Mutations in a minibinder against a nuclear transport factor 2 family protein

The target is a nuclear transport factor 2 family protein from Streptosporangiaceae: MGSVNLLNGRRFVMVSSTASVVDPERPTEFLYQEADGVVWGSYTGDTVIHGRFVGTRDGDQVTISYVHALKAGGQAGGQSDSRVETEADGRLRLVEEFRFKGDDTRHVSVCTEVVTA
The starting design is a 69-residue minibinder: MSEEEMDKKLEKALKIMRELAKSDVTYYKKEYGNKSPREIERLAQKFLDALAEEFLENFREKRERRKRQ

Structure prediction before any mutation:
């Protein structure tokens, strides 16, 4: 249940994850863009130099695919599904589920919108 | 969602990824300025090819799930 281009121009930070300990001084940050149900954008974090994602949104359901370059070298990629939630103050929250390739363990990360002005 | 709507989203996503490839050449020039322009273009394209592969795999699986519902 979302408006047209709901995620366009919104910025998020990861606040928790079952896959890693979030460093609040170096949180993973995401910039989302959206048009016509297609989402895309970029992210950076403590171990990630540059990440890109592309996917689709249908209502409050978002499916993305991603690839990122690591500071230690090499690349990693994957897919995830997120649910968009709206907080009482109107900020968005993304509850992301994913699995690492070759590992059936389900991970959940929560990202919260950053409002700058 | 209809097959037509999914086809439109696929087409748009592919177009966006081509634009990201152009943008990421600029990024790689800044990070790896000591490499030749040809090598920089190759690295940026390889990165975006990997993204496209992930997307197409995911999109195909999503389409197959909808058919089974």
């Amino acid at each position: 249940m979302g408006s047209v281009n709901l995620l366009n121009g919104r910025r998020f930070v990861m606040v928790s994850s079952t896959a890693s300990v979030v460093d609040p001084e170096r949180p993973t940050e995401f910039l989302y863009q959206e048009a016509d149900g297609v989402v895309w954008g970029s992210y950076t974090g403590d171990t990630v130099i540059h990440g890109r994602f592309v996917g689709t949104r249908d209502g409050d359901q978002v499916t993305i695919s991603y690839v990122h370059a690591l500071k230690a070298g090499g690349q990693a990629g994957g897919q995830s599904d997120s649910r968009v939630e709206t907080e009482a103050d109107g900020r968005l929250r993304l509850v992301e589920e994913f699995r690492f390739k070759g590992d059936d363990t389900r991970h959940v990360s929560v990202c919260t919108e950053v409002v700058t002005a | 969602m209809s097959e037509e709507e999914m086809d439109k989203k696929l087409e748009k996503a592919l177009k966006i990824m081509r634009e990201l490839a152009k943008s990421d050449v600029t990024y790689y020039k800044k990070e790896y300025g000591n490499k030749s322009p040809r090598e920089i273009e190759r690295l940026a394209q390889k990165f975006l090819d990997a993204l496209a592969e992930e997307f197409l795999e995911n999109f195909r699986e999503k389409r197959e799930r909808r058919k089974r519902q």
Everything below is computed, the structures and the outcomes alike: a structure prediction model, not a laboratory assay, decides how each design fares.

Q: In helix 1 of the binder, L20 rests against the target's R52; in helix 2, A50 rests against the target's V67. I would appreciate it if you could let me know whether the paired substitution, L to F at position 20 and A to F at position 50, tends to improve or spoil binding to the target.
A: It tends to improve it, according to the prediction, and both mutations are carried forward. F20 keeps R52 and adds W40, while F50 keeps V67 and adds G77 and K101. The likely reason is size: each larger aromatic ring covers more of the target than the side chain it replaces. The two arrive together, so neither can claim the gain alone.

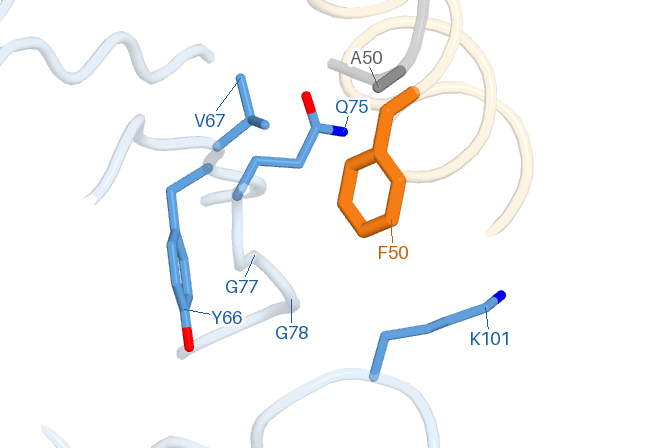
Close-up of A to F at position 50, with the old side chain gray, the new one orange and the target's residues, including V67, G77 and K101, blue. These views use one predicted model apiece and draw its polar contacts as dashes; the description keeps to bonds found in a majority of the models.

Q: Four mutations come next: S to E at 23, R to E at 42, F to L at 47 and A to K at 52. S23 hydrogen-bonds to the target's R52, and F47 packs against H50, R52, V67, H68 and A69. R42 and A52 have no steady contact with the target. Could this set cost the binder some of its predicted grip?
A: No, the predicted grip tightens, and all four mutations are carried forward. E23 now forms a salt bridge with R52, a plausible source of the gain, since opposite charges attract. L47 touches less than F47 did, keeping V67 and picking up Q75. E42 and K52 still have no steady contact, and the contacts don't show whether they matter.

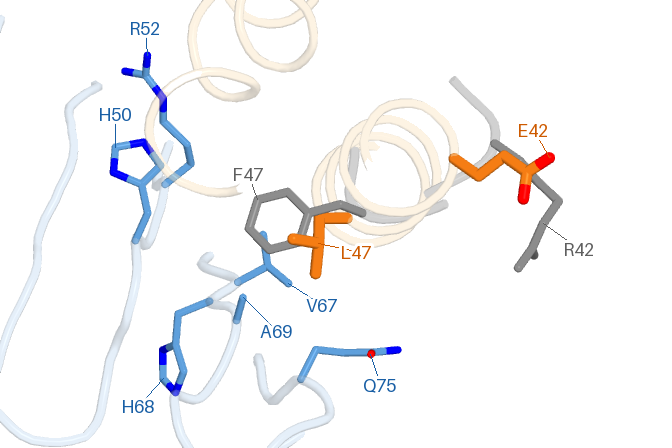
Close-up of F to L at position 47 and R to E at position 42, with target residues H50, R52, V67, H68, A69 and Q75.

Q: M17, in helix 1, packs against the target's V54, and K46, in helix 2, only grazes Q75. Does changing M to R at position 17 and K to E at position 46 improve predicted binding to the target?
A: No, it is predicted to make binding worse, so the best design so far stays as it was. R17 has no steady contact with the target, and E46 grazes Q75 just as K46 did. A charged side chain is probably a poor partner for apolar V54, though the pair was not separated.

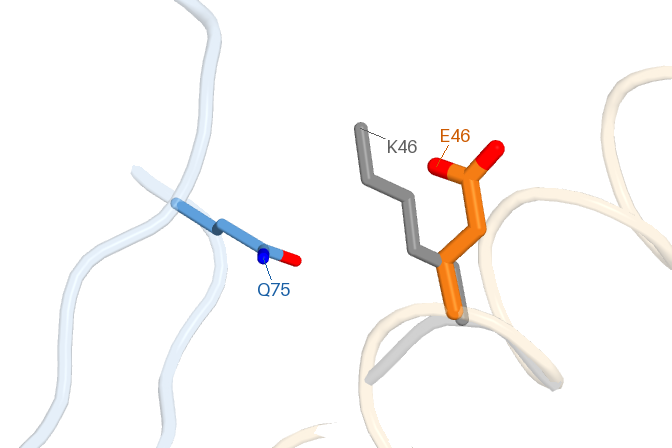
Close-up of K to E at position 46, beside target residue Q75.

Q: Before I put A to Y at 13, D to E at 24, Y to V at 27 and E to Q at 57 on the order sheet, tell me: does the set hurt predicted binding? A13 only brushes the target's V38 and V54. D24 hydrogen-bonds to H50 and forms a salt bridge with R52, Y27 packs against H50, and E57 forms a salt bridge with K101.
A: Yes, predicted binding suffers badly, and none of the four is kept. Y13 packs against V54, E24 keeps the R52 salt bridge but loses H50, and V27 still reaches H50. Q57 merely grazes K101. Losing a negative charge opposite K101 may contribute, but four mutations at once leave the blame unassigned.

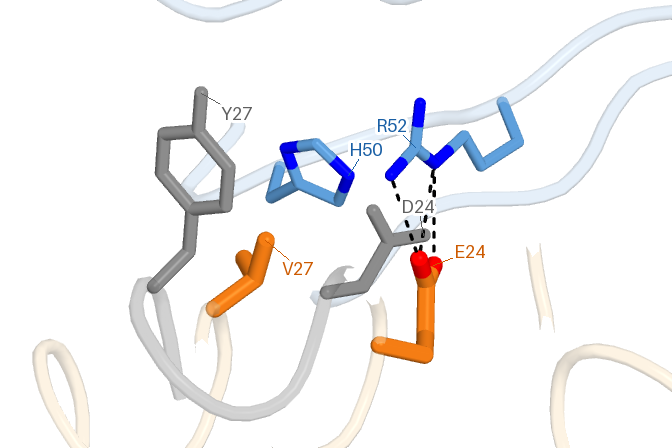
Close-up of D to E at position 24 and Y to V at position 27, with target residues H50 and R52.

Q: How does changing A to V at position 13 and K to N at position 46 alter the way the binder recognises the target? A13 brushes V38 and V54, and K46 brushes Q75.
A: Predicted recognition is essentially unchanged, and the best design so far stands. V13 now packs properly against V38 and V54, while N46 still only brushes Q75. Elsewhere, the binder's K12 loses its salt bridge with the target's D36, which may offset the extra apolar contact.

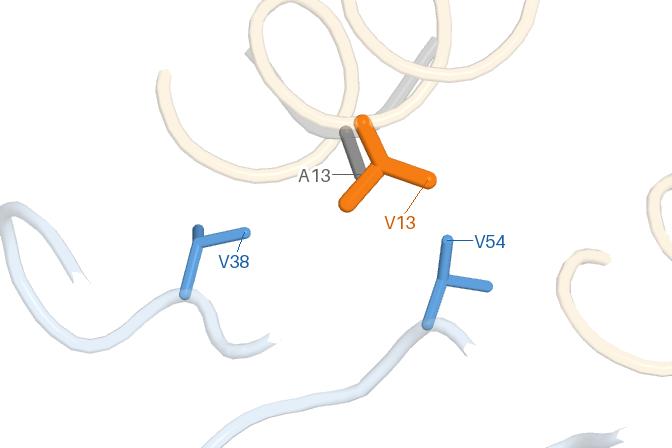
Close-up of A to V at position 13, with target residues V38 and V54.

Q: Is the target predicted to be held less tightly after A to W at position 13 and D to W at position 24? A13 has only slight contact with V38 and V54, while D24 holds H50 by a hydrogen bond and R52 by a salt bridge.
A: Yes, much less tightly by the prediction, and neither mutation is kept. W13 packs against V38, G55 and T56 and hydrogen-bonds to the backbone of G55. W24 hydrogen-bonds to the backbone of H50 and packs against R52 and V67. These are more contacts, not fewer, but tryptophan has no charge to pair with R52, which may be part of the cost.

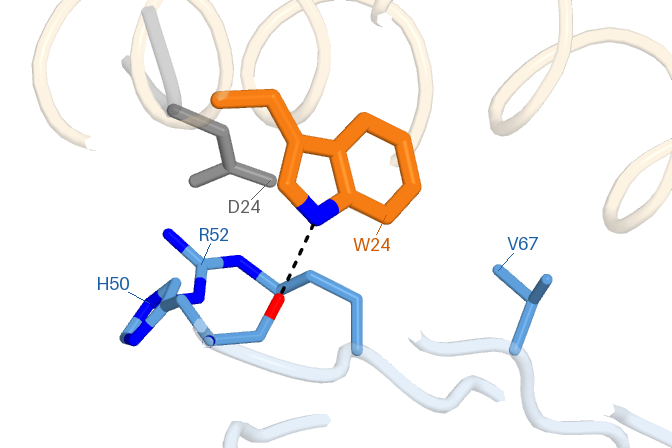
Close-up of D to W at position 24, with target residues H50, R52 and V67.

Q: Y27 packs against the target's H50, and K62, near the end of helix 2, hydrogen-bonds to T56. I would like to know whether Y to V at position 27 together with K to Q at position 62 tends to improve or spoil predicted binding.
A: It tends to improve it, the model predicts, and both mutations are carried forward. V27 still packs against H50. Q62 keeps the hydrogen bond to T56 and also packs against T63, perhaps because an uncharged polar side chain suits these two threonines. Nearby, the binder's N58 gains a hydrogen bond to T63, and K46 gains one to Q75. The credit belongs to the pair.

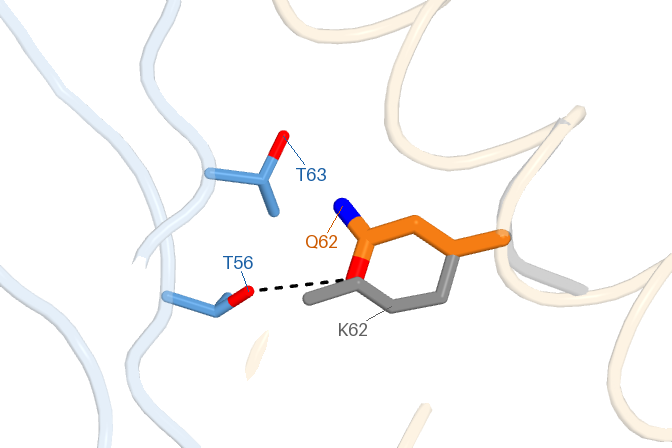
Close-up of K to Q at position 62, with target residues T56 and T63.

Q: Could K to A at 9, A to G at 13, R to E at 18 and Y to L at 32 cost the binder some of its predicted grip on the target? K9 packs against G37 and V38, A13 brushes V38 and V54, R18 has no steady contact, and Y32, in the loop between the helices, packs against I49.
A: No, the predicted grip stays about as before, and the best design so far is kept. A9 only skims V38 and T56, G13 still brushes its two valines, and E18 touches nothing steadily. L32 holds on to I49, as one might expect of another apolar side chain.

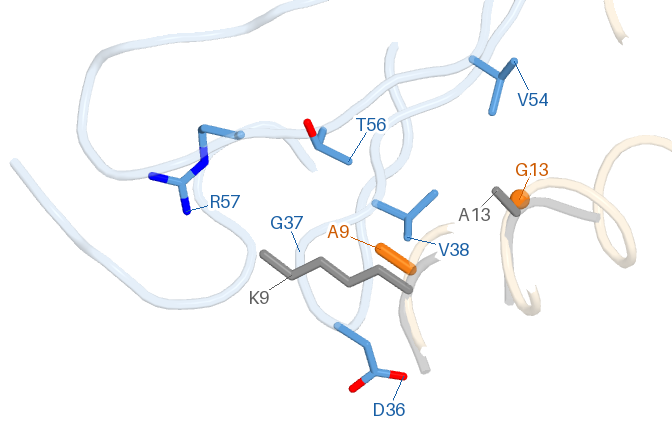
Close-up of K to A at position 9 and A to G at position 13, with target residues D36, G37, V38, V54, T56 and R57.

Q: Does changing M to I at position 17 and E to K at position 41 improve predicted binding to the target? M17 packs against V54, and E41 has no steady contact.
A: No, it is predicted to be roughly neutral, so the best design so far remains. I17 packs against V54 as M17 did, and K41 stays out of contact. Swapping one apolar side chain for another probably leaves this spot equally satisfied.

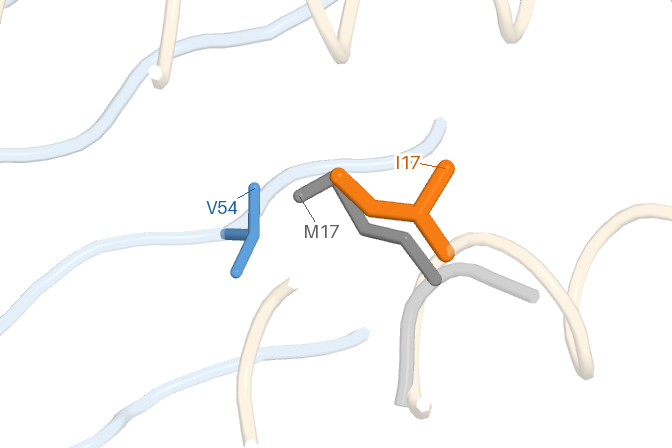
Close-up of M to I at position 17, beside target residue V54.

Q: Before I put D to Y at 24, E to L at 31, F to V at 50 and E to N at 54 on the order sheet, tell me: does the set hurt predicted binding? D24 bonds to H50 and R52, and E31 packs against I49. F50 covers V67, G77 and K101. E54 forms a salt bridge with K101 and hydrogen bonds to S65 and Q79.
A: Yes, predicted binding suffers, and none of the four is kept. Y24 hydrogen-bonds to the backbone of H50 and V67, L31 keeps I49, and V50 keeps only V67. N54 retains its backbone hydrogen bonds to S65 and Q79 but has a hydrogen bond to K101 in place of the salt bridge. Losing negative charge opposite both R52 and K101 is a likely factor, not a proven one.

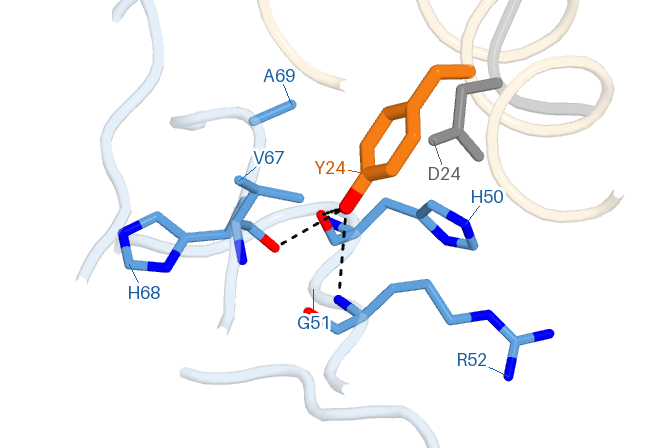
Close-up of D to Y at position 24, the old binder laid onto the new pose, with target residues H50, G51, R52, V67, H68 and A69.

Q: How do E to L at 23, Y to R at 32, L to Q at 43 and R to E at 66 alter the way the binder recognises the target? E23 forms a salt bridge with R52, Y32 packs against I49, L43 packs against Q75, and R66 forms a salt bridge with D58.
A: Predicted recognition worsens, and the best design so far stays as it was. L23 barely reaches R52, R32 and E66 have no steady contact, and Q43 only brushes A69. Two salt bridges vanish, and at position 66 a negative side chain now sits where D58 had a positive partner. That probably hurts, though no single mutation is isolated.

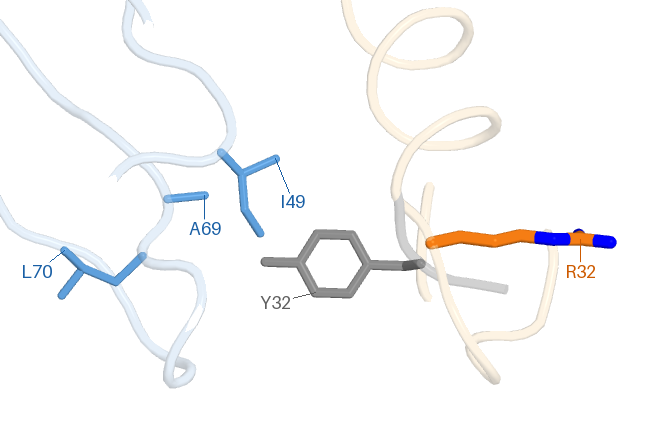
Close-up of Y to R at position 32, with target residues I49, A69 and L70.

Q: Is the target predicted to be held less tightly after A to E at position 13 and N to L at position 58? A13 brushes V38 and V54, while N58 hydrogen-bonds to T63 and Q79.
A: Yes, less tightly by the prediction, and neither mutation is kept. E13 packs against V38 and V54, and L58 packs against T63, I64 and Q79. Leucine's side chain cannot hydrogen-bond, so the two lost bonds may outweigh the added packing.

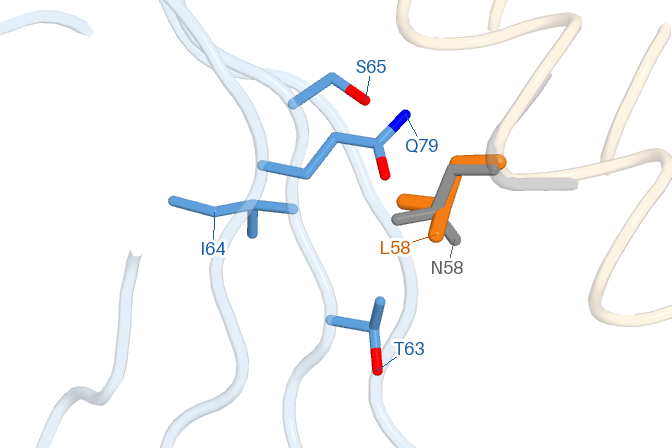
Close-up of N to L at position 58, with target residues T63, I64, S65 and Q79.

Q: Please let me know whether A to L at 13, D to A at 24, L to F at 47 and F to L at 50 tend, together, to improve or spoil predicted binding. A13 brushes V38 and V54, D24 bonds to H50 and R52, L47 packs against V67 and Q75, and F50 covers V67, G77 and K101.
A: They tend to spoil it, the model predicts, and all four are dropped. L13 gains firm packing on V38, V54 and G55, and F47 spreads over H50, R52, V67, H68 and Q75. L50 touches V67 and A76. A24 keeps only H50, and without a charge it cannot pair with R52, a plausible part of the loss.

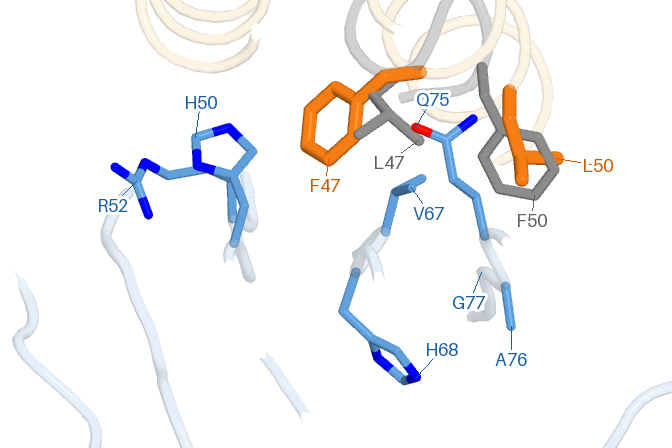
Close-up of L to F at position 47 and F to L at position 50, with target residues H50, R52, V67, H68, Q75, A76 and G77.

Q: Could F to D at position 20 and F to V at position 55 cost the binder some of its predicted grip? F20 packs against W40 and R52. F55 packs against V54 and G55, and its backbone hydrogen-bonds to S65.
A: No, the predicted grip stays about as before, and the best design so far is unchanged. D20 gives up W40 but forms a salt bridge with R52, while V55 only grazes V54 and S65. The binder's E23 loses its own salt bridge with R52, so the new charge pair may simply stand in for the old one.

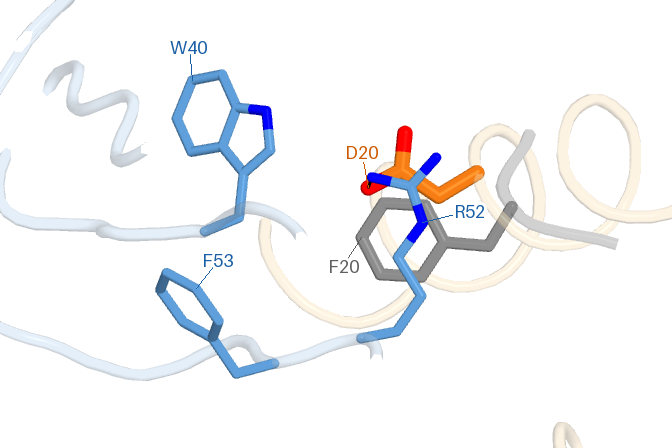
Close-up of F to D at position 20, with target residues W40, R52 and F53.

Q: Does changing I to M at position 16 and F to L at position 50 improve predicted binding to the target? I16 packs against W40, and F50 covers V67, G77 and K101.
A: No, it is predicted to be roughly neutral, and the best design so far remains. M16 still packs against W40. L50 keeps V67 and adds Q75 but lets go of G77 and K101. Both positions stay apolar, which probably explains why little changes.

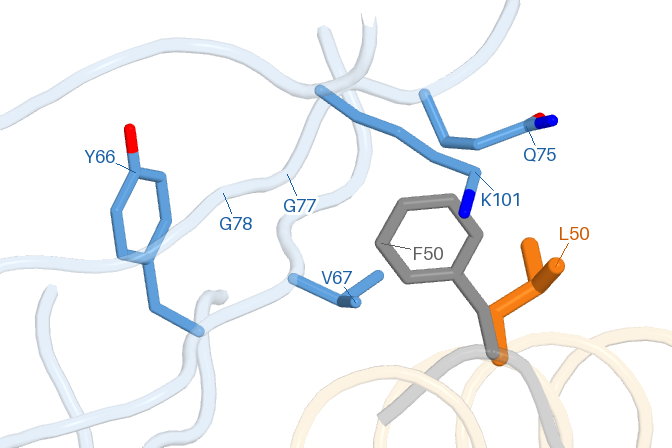
Close-up of F to L at position 50, with target residues Y66, V67, Q75, G77, G78 and K101.

Q: Before I put A to M at 13, E to L at 23, L to M at 51 and N to D at 58 on the order sheet, tell me: does the set hurt predicted binding? A13 brushes V38 and V54, and E23 forms a salt bridge with R52. L51 packs against R52, V54, S65, Y66 and V67, and N58 hydrogen-bonds to T63 and Q79.
A: Yes, predicted binding suffers badly, and none of the four is kept. M13 packs against V38, V54, G55 and T56, but L23 barely meets R52, M51 keeps only R52 and V67, and D58 keeps only Q79. The lost charge pair at R52 is one likely cost among several.

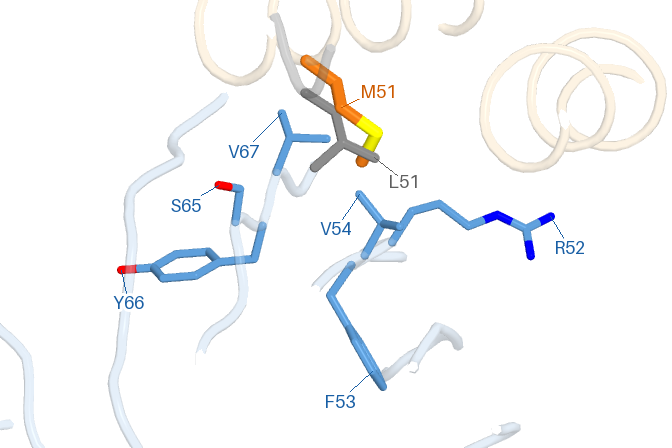
Close-up of L to M at position 51, with target residues R52, F53, V54, S65, Y66 and V67.

The best design overall is therefore the one that stands after the mutations at positions 27 and 62. It differs from the start by L to F at 20, S to E at 23, Y to V at 27, R to E at 42, F to L at 47, A to F at 50, A to K at 52 and K to Q at 62, and it is predicted to bind far better than the start: MSEEEMDKKLEKALKIMREFAKEDVTVYKKEYGNKSPREIEELAQKLLDFLKEEFLENFREQRERRKRQ

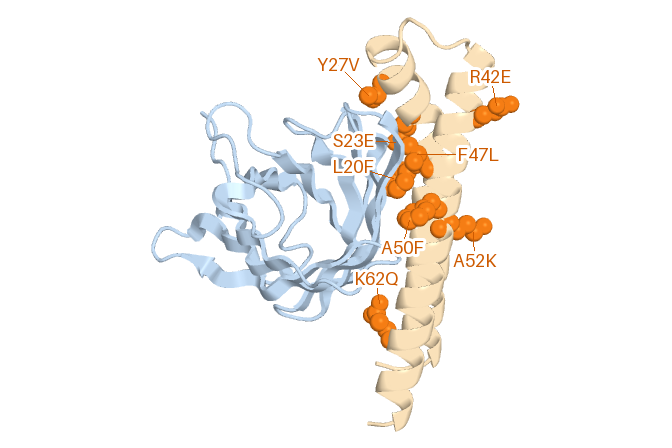
The whole final complex, target pale blue and binder pale orange, with the side chains that differ from the start as orange spheres.

What does this target want from a binder? The predictions favor negative charge opposite its basic residues. D24 and E23 face R52, and E54 and E57 face K101. Every design that replaces D24 fares worse, even with glutamate, and so do both that put leucine at 23, though always alongside other mutations. R66 offers the matching positive charge to D58. Between these charges, the predictions favor apolar side chains: I or M at 16 against W40, M or I but not R at 17 against V54, L at 51, and F or L at 50 over V67. Position 20 seems to accept either F or D. Along the edge of helix 2, polar side chains suit the target's polar residues: N58 for T63 and Q79, where L and D both appear in losing designs, and Q62 for T56 and T63. Position 13 is best kept small. G and V there are neutral, while Y, W, E, L and M all appear in losing designs, so bulk or charge is a risk, though not a proven fault. More contact is not always better: several losing designs add packing while giving up a charge pair or a hydrogen bond.